Mutating a nanobody against ResA

The target is the thiol-disulfide oxidoreductase ResA from Gammaproteobacteria.

Target sequence: MPADPQLQLTDYQGQMVDIEALSHESPVLVYFWGTWCPICSTTSPKVNSLAESGSYPVVSIAVQSGSNQDIEQFMTEHSYSFTTINDEAGKIFSDWEGQVTPSYVVLKDGEMKQGLTGIQPEWSLRLRLWLSSLF

Starting nanobody, numbered sequentially along its chain: QVQLQESGGGLVQAGGSLRLSCAASGRNPSPDIQAWFRQTPGKEREFVAAIRLKGSRTLYADSVKGRLTISRGNAKNTVSLQMNVLKPDDTAVYYCAAFYVDGGGILMYWGQGTQVTVSS

Modelled complex:
């Protein structure tokens, strides 16, 4: 469990994303992935569907996936709309003690409630977010 | 741990209703969450509804809102799924699930399933 991860970040378009503030209003899904990650091609559409539903805030962190322009092109090509932080150097992922992609963190009230890795169906992510709002 | 037994499945005409029940028994029959899922052949299991047993908070899949209702059953350690205005697309095996939440994760247990068939 990371002791003190940075929760105020800037997305690839220059907009401030205050993950801690969002997490006090609702559980937040933080999604670590990379454009180079083959398994992520399976999970990113499901994470995108969850984000577009509007039920919970979703913040993705693109790890070592190139410049902001590379991220923008990739998001456009795949029709992904989830909020995306460019972790070009992988420092955010390392600070969160991430080891593999895809990985997922559910945050509520500034606390990491659950962490998981690998392929996840959308219902699993949605259920875990719902449980974090209750417990 | 827990044993889950579904009942109430069967054949019903479109527009009709069924009430499914799930009874929990065993060493620890009081899960944090009970839920219903369904599955048609060749497809992934689909979430239907969940209820938190303390406080009766509920969660529904968008596809079933307004037609299916999860609630506590009349008997101890039971949960019901009231299914109204059934459509042929609701035909599936319905599974009860129980979830136990601890600090490190979620333990999930499944029943054997009950067939619901909706004819035109």
């Amino acid at each position: 469990m990371p002791a003190d991860p940075q929760l105020q970040l800037t997305d690839y378009q220059g907009q401030m994303v205050d993950i801690e503030a969002l997490s006090h209003e609702s559980p937040v899904l933080v999604y670590f992935w990379g454009t180079w990650c083959p398994i992520c091609s399976t999970t990113s559409p499901k994470v995108n569907s969850l984000a577009e539903s509007g039920s919970y805030p979703v913040v993705s962190i693109a790890v070592q996936s190139g410049s902001n322009q590379d991220i923008e092109q990739f998001m456009t090509e795949h029709s992904y709309s989830f909020t995306t932080i460019n972790d070009e150097a992988g420092k955010i992922f390392s600070d969160w003690e991430g080891q593999v992609t895809p990985s997922y963190v559910v945050l509520k009230d500034g606390e990491m409630k659950q962490g998981l890795t690998g392929i996840q169906p959308e219902w699993s992510l949605r259920l875990r977010l719902w449980l974090s709002s209750l417990f | 741990q827990v044993q889950l037994q579904e009942s109430g499945g069967g054949l019903v005409q479109a527009g009709g209703s069924l009430r499914l029940s799930c009874a929990a028994s065993g060493r620890n029959p009081s899960p944090d969450i009970q839920a219903w899922f369904r599955q048609t052949p060749g497809k992934e299991r689909e979430f239907v509804a969940a209820i938190r047993l303390k406080g009766s908070r509920t969660l529904y899949a968008d596809s079933v809102k307004g037609r299916l209702t999860i609630s506590r059953g009349n008997a101890k350690n039971t949960v019901s799924l009231q299914m109204n205005v059934l459509k042929p697309d609701d035909t599936a095996v319905y599974y009860c699930a129980a979830f136990y939440v601890d600090g490190g994760g979620i333990l999930m247990y499944w029943g054997q399933g009950t067939q619901v068939t909706v004819s035109s």

All structures and binding effects described here are computed predictions, and none has been measured.

Trial 1. What happens with p.Gly104Tyr in the nanobody's CDR3, where the glycine has no steady contact with the target? Result: Predicted affinity is essentially unchanged. The tyrosine reaches target Met112, but that contact appears to add little. The starting design remains the incumbent, the best design so far, on which the next trial is built.

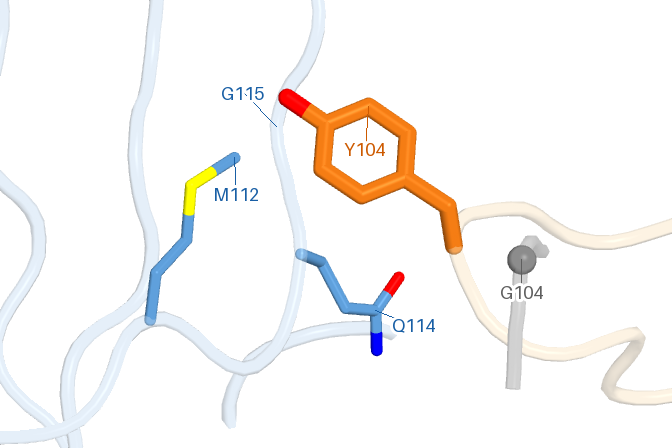
The p.Gly104Tyr site near target Met112, Gln114 and Gly115, with the old residue gray, the new one orange and the target's residues blue. Here and below, any dashes link polar atoms that lie close in one sampled model; the description keeps to bonds found in a majority of the models.

Trial 2. Binder Ile33, in CDR1, rests against Trp130 and Leu131 on a target helix. What does p.Ile33Val do? Result: Predicted affinity increases, and this design becomes the incumbent. Valine keeps those contacts and adds target Phe135, while binder Ile106 leaves target Arg128. A side chain that is one carbon smaller but still hydrophobic may let these bulky target residues settle more comfortably.

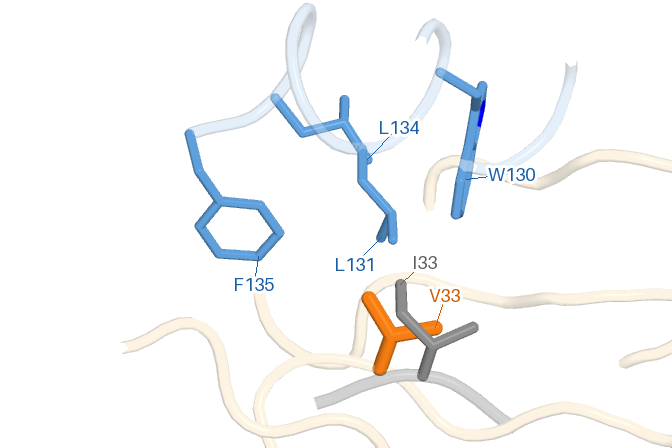
The p.Ile33Val mutation beside target Trp130, Leu131, Leu134 and Phe135.

Trial 3. In CDR2, binder Arg52 hydrogen-bonds to the backbone of target Leu134 and lies against Leu134 and Phe135, while binder Arg57 also touches Leu134. How do p.Arg52Asn and p.Arg57Pro fare together? Result: The pair decreases predicted affinity and is dropped. Asn52 meets target Trp130 and Leu134 but loses the hydrogen bond and Phe135; Pro57 still touches Leu134. Asparagine may be too short, or proline may constrain the backbone, and the trial cannot separate these effects.

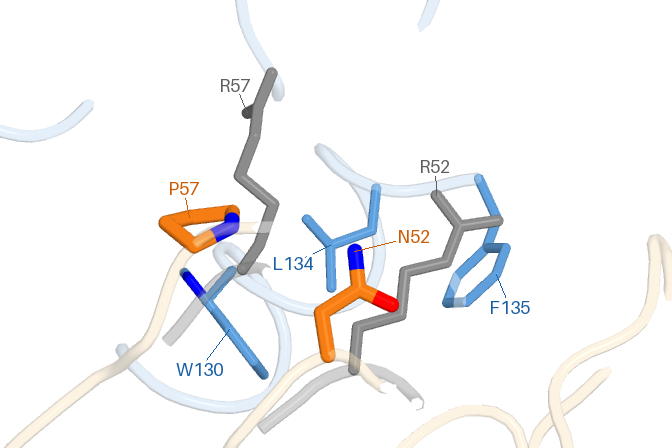
The p.Arg52Asn and p.Arg57Pro mutations with target Trp130, Leu134 and Phe135.

Trial 4. Binder Val101, in CDR3, contacts target Phe135. What follows from p.Val101Ile? Result: Predicted affinity decreases, so valine stays. Isoleucine still meets Phe135, but binder Val33 no longer does. The extra carbon may disturb how the target ring sits between CDR1 and CDR3.

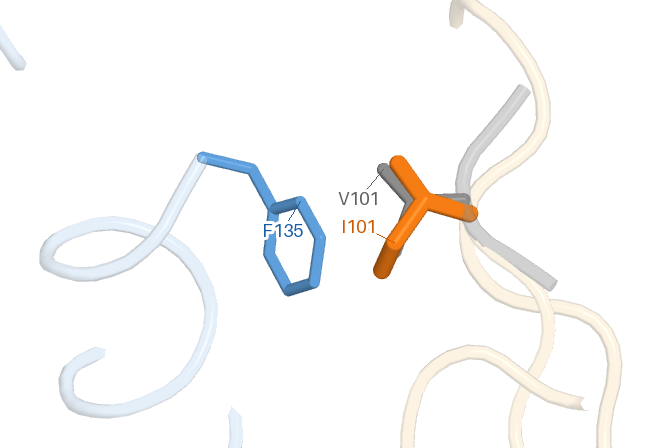
The p.Val101Ile mutation next to target Phe135.

Trial 5. What about p.Val101Thr, at the same contact with target Phe135? Result: Here too predicted affinity decreases, and the incumbent stands. Threonine keeps the contact and has roughly valine's shape, but its hydroxyl is probably a poorer neighbor for an aromatic ring than a methyl group. Together, the two substitutions suggest that both size and hydrophobicity matter here.

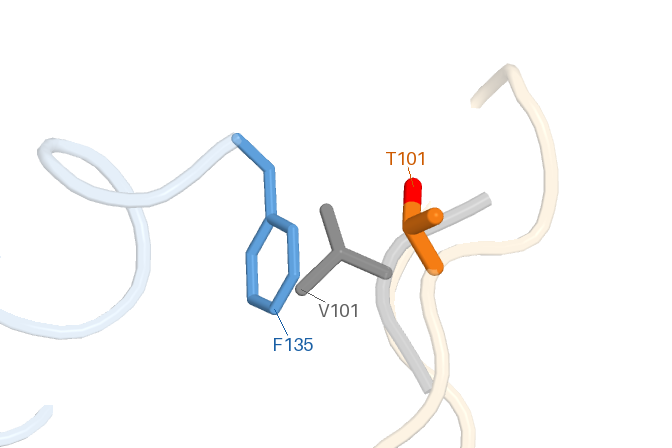
The p.Val101Thr mutation by target Phe135, with the old binder overlaid on the new pose.

Trial 6. Binder Arg52 engages target Leu134 and Phe135, and Ile106 in CDR3 touches target Gln114 and Leu131. What is the effect of p.Arg52Tyr with p.Ile106Val? Result: Predicted affinity holds about level, and neither mutation is kept. Tyr52 gives up the hydrogen bond but covers target Trp130, Leu134 and Phe135. Val106 retains the isoleucine's partners, while binder Val33 loses Phe135. The broad aromatic contact may offset what is lost.

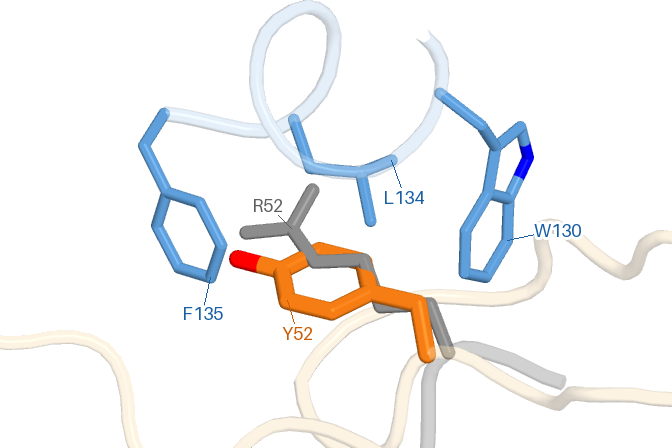
The p.Arg52Tyr mutation against target Trp130, Leu134 and Phe135.

Trial 7. Binder Phe99, in CDR3, leans on Leu127 of the target helix. How does the design respond to p.Phe99Ile? Result: A large increase in predicted affinity makes this the incumbent. Ile99 only grazes target Leu127 and Leu131, and binder Ile106 loses Leu131. Farther along the loop, however, binder Gly104 forms backbone-to-backbone hydrogen bonds with target Lys113 and Gly115, and the backbone of binder Gly105 bonds to target Gln114. Removing the bulky ring probably lets CDR3 lie along this target strand, so the benefit seems to arise away from the mutated residue.

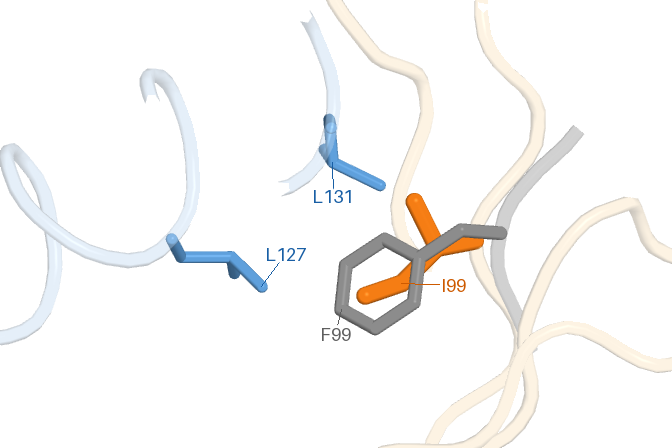
The p.Phe99Ile mutation near target Leu127 and Leu131.

Trial 8. Binder Asp32, in CDR1, touches target Phe135, and Gly105 has its backbone bond to target Gln114. What comes of p.Asp32Glu plus p.Gly105Ser? Result: Predicted affinity decreases sharply, and both are discarded. Glu32 still touches Phe135, but binder Val33 loses it. Ser105 has no stable partner and the Gly104 bonds to the strand vanish, although binder Ile106 gains target Gln114 and Leu131. Losing the strand pairing is a likely cause, and either mutation could be responsible.

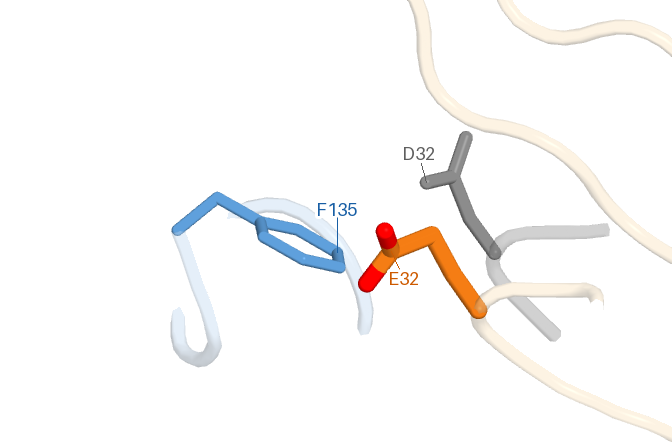
The p.Asp32Glu mutation beside target Phe135.

Trial 9. Binder Ile106 now contacts target Arg128, and Asp32 still sits by target Phe135. What if p.Asp32Glu is paired with p.Ile106Leu? Result: The decrease in predicted affinity is again large, leaving the incumbent in place. Glu32 keeps Phe135, Leu106 adds target Leu131 to Arg128, and binder Arg52 gains target Trp130. Yet binder Val33 loses Phe135 and Gly104 loses its strand bonds, which the extra side-chain contacts apparently cannot replace.

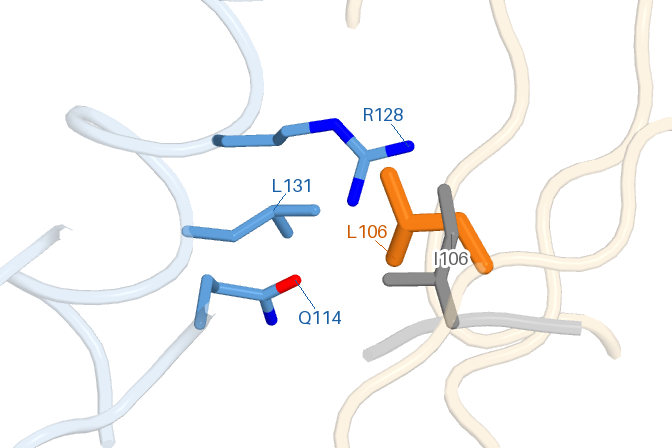
The p.Ile106Leu mutation with target Gln114, Arg128 and Leu131.

Trial 10. Binder Gly104 pairs with the backbone of target Lys113 and Gly115, and Ile106 meets target Arg128. Where do p.Gly104Trp and p.Ile106Val lead? Result: They greatly decrease predicted affinity and are not carried forward. Trp104 only brushes target Met112, Lys113 and Gln114, and Val106 only brushes Gln114, Arg128 and Leu131. The strand bonds of binder positions 104 and 105 are gone. Tyrosine at 104 was tolerated before this pairing existed, so glycine's small size and flexibility may matter only once the loop lies against the strand. Val106 could also contribute.

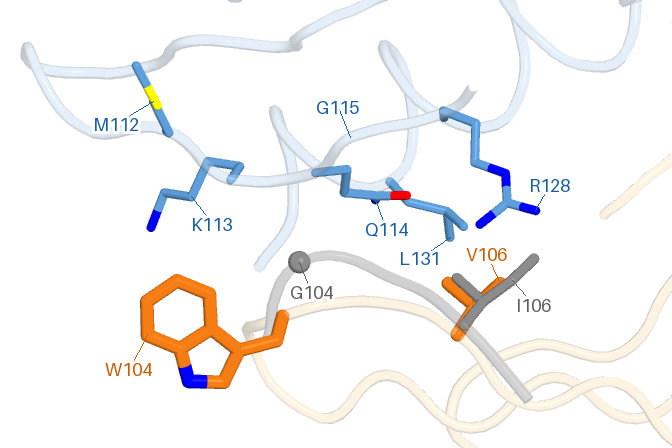
The p.Gly104Trp and p.Ile106Val mutations near target Met112 to Gly115, Arg128 and Leu131.

Trial 11. In CDR2, binder Leu59 touches target Leu127 and Trp130, while Arg52 engages target Leu134 and Phe135. What do p.Arg52Tyr and p.Leu59Trp do together? Result: There is no clear change in predicted affinity, so the incumbent stays. Tyr52 again trades the hydrogen bond for contact with Trp130, Trp59 extends to target Arg126, and binder Met108 gains target Trp123. Meanwhile binder Asp32 and Val33 lose Phe135, and Gly104 loses its bond to target Lys113. The gains and losses seem to cancel.

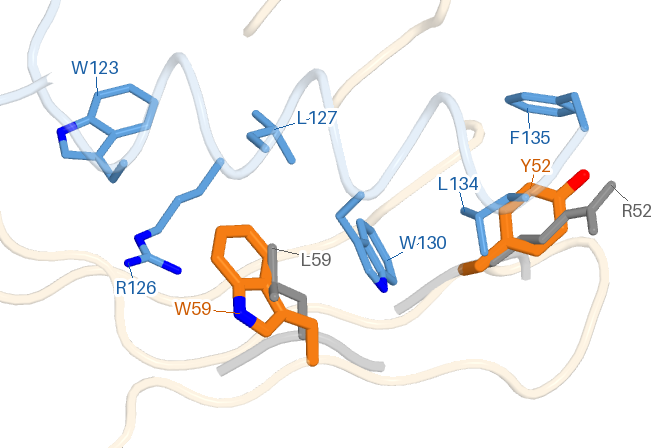
The p.Leu59Trp and p.Arg52Tyr mutations with target Trp123, Arg126, Leu127, Trp130, Leu134 and Phe135.

Trial 12. What does p.Asp32Glu do alone, at its contact with target Phe135? Result: Predicted affinity decreases steeply, and aspartate is retained. Glu32 keeps Phe135 and binder Leu59 gains target Arg126, but binder Val33 and Arg52 both lose Phe135, and Gly104 loses its bond to target Lys113. Since the charge is the same, the added length probably upsets the fit around Phe135. This mutation could account for the outcomes of trials 8 and 9, leaving the effects of its partners there unresolved.

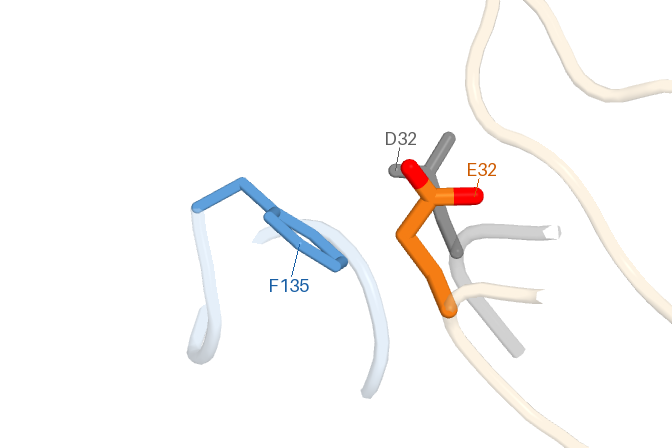
The p.Asp32Glu mutation on its own, next to target Phe135.

Trial 13. Binder Val33 contacts target Trp130 and Phe135. With Ile99 now present, what does the reversion p.Val33Ile bring? Result: A decrease in predicted affinity keeps valine in the incumbent. Isoleucine adds target Leu131, but the bonds from binder Gly104 to target Lys113 and from binder Gly105 to target Gln114 disappear. In agreement with trial 2, the smaller residue seems to fit better, and extra bulk may shift CDR3 away from the strand.

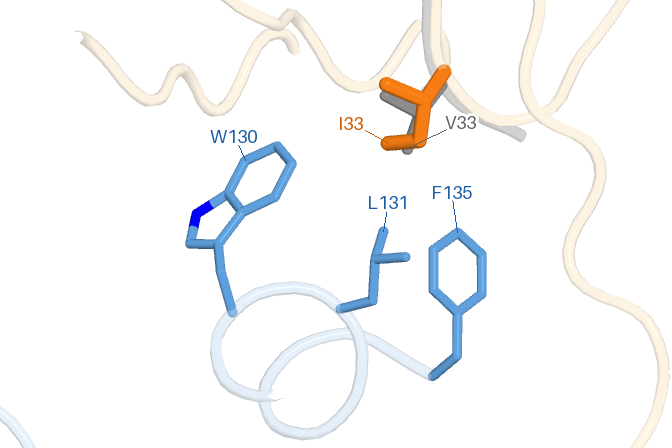
The p.Val33Ile mutation among target Trp130, Leu131 and Phe135.

Trial 14. Binder Gly105 bonds to target Gln114, and Ile106 touches target Arg128. How does p.Gly105Thr with p.Ile106Leu turn out? Result: Predicted affinity decreases by a wide margin, and the pair is set aside. Thr105 makes no lasting contact, while Leu106 touches Arg128 and target Leu131. Binder Gly104 loses its strand bonds and Val33 loses target Phe135. The loop may need a conformation that glycine adopts more easily than threonine, though neither mutation is tested alone.

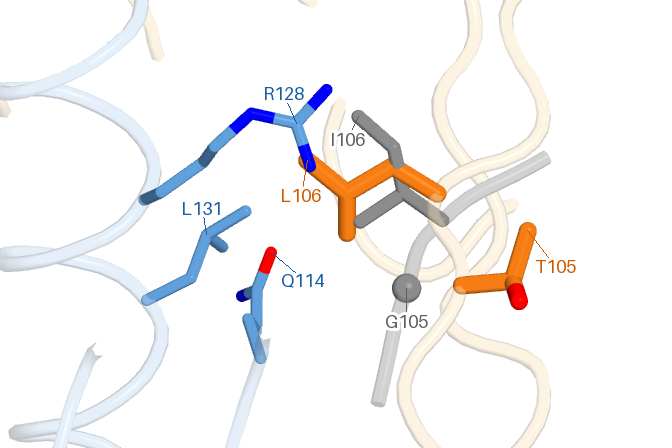
The p.Ile106Leu and p.Gly105Thr mutations near target Gln114, Arg128 and Leu131.

Trial 15. Binder Leu59 lies against target Leu127 and Trp130. What is the outcome of p.Leu59Glu? Result: Predicted affinity decreases, so leucine remains. Glutamate keeps only Trp130, and binder Gly104 and Gly105 lose their strand bonds. A new backbone hydrogen bond between binder Arg45 and target Trp123 does not make up for this, nor does contact between binder Ile106 and target Leu131. A charged group probably suits this hydrophobic patch less well than leucine or tryptophan.

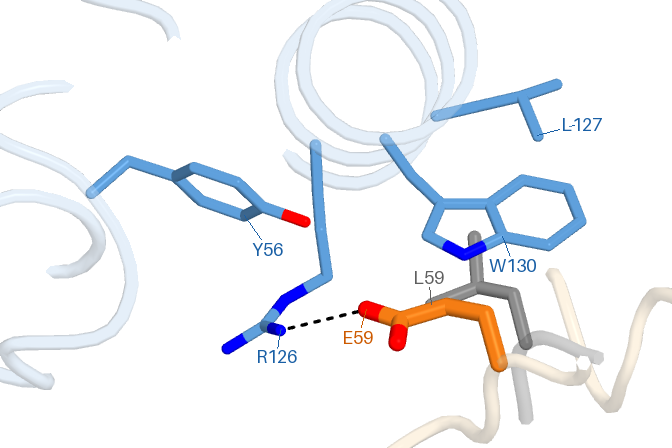
The p.Leu59Glu mutation with target Tyr56, Arg126, Leu127 and Trp130.

Trial 16. In CDR2, binder Ile51 has only a glancing contact with target Trp130, and Arg57 touches target Leu134. What happens with p.Ile51Val and p.Arg57Asp? Result: Predicted affinity increases, and both mutations enter the incumbent. Val51 still skims Trp130 and Asp57 still touches Leu134, so the contacts do not explain the gain. Reversing the charge at 57 might suit a target helix that carries Arg126 and Arg128, but neither mutation can be credited separately.

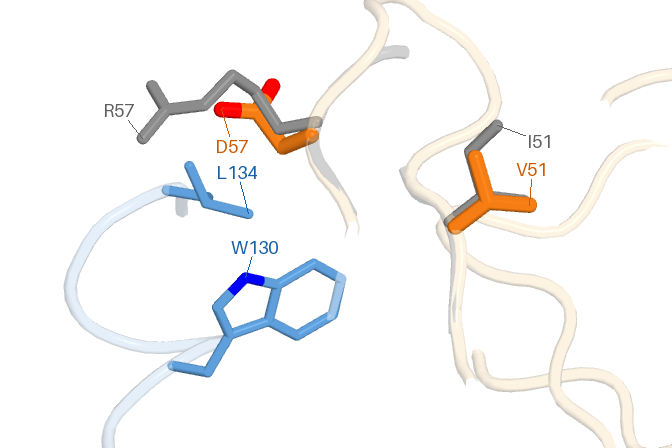
The p.Arg57Asp and p.Ile51Val mutations beside target Trp130 and Leu134.

The best design overall carries p.Ile33Val, p.Ile51Val, p.Arg57Asp and p.Phe99Ile. Its predicted affinity is far higher than that of the starting nanobody, and its interface is modelled with confidence.

Final sequence: QVQLQESGGGLVQAGGSLRLSCAASGRNPSPDVQAWFRQTPGKEREFVAAVRLKGSDTLYADSVKGRLTISRGNAKNTVSLQMNVLKPDDTAVYYCAAIYVDGGGILMYWGQGTQVTVSS

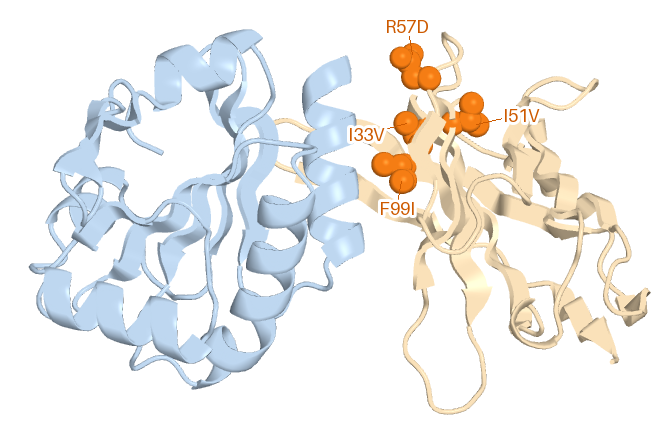
The final complex, with the target pale blue, the binder pale orange and the side chains that differ from the start shown as orange spheres.

What does this target want from a binder? The predictions favor close-fitting, mostly hydrophobic cover for its helix and the adjoining Phe135. Binder framework residues Phe37 and Phe47, never varied here, meet target Trp123. Binder Ala50, Val33 and Leu59 surround target Trp130, which also hydrogen-bonds to the backbone of binder Thr58. Around target Phe135, the favored binder residues are a short aspartate at 32 and valines at 33 and 101. Position 52 appears to accept arginine or tyrosine, both long enough to reach target Leu134 and Phe135, and position 59 a hydrophobic side chain. Val51 and Asp57 are favored as a pair.

The predictions also favor backbone pairing between CDR3 and the target strand from Lys113 to Gly115. That pairing appears when isoleucine replaces phenylalanine at binder position 99, and it is best preserved with glycines at 104 and 105, followed by Ile106 against target Arg128. The changes to avoid are lengthening binder residues 32, 33 or 101, placing a polar group at 101 or a negative charge at 59, and probably adding side chains to the paired glycines. Extra contacts offer little predicted benefit when they come at the expense of the strand pairing.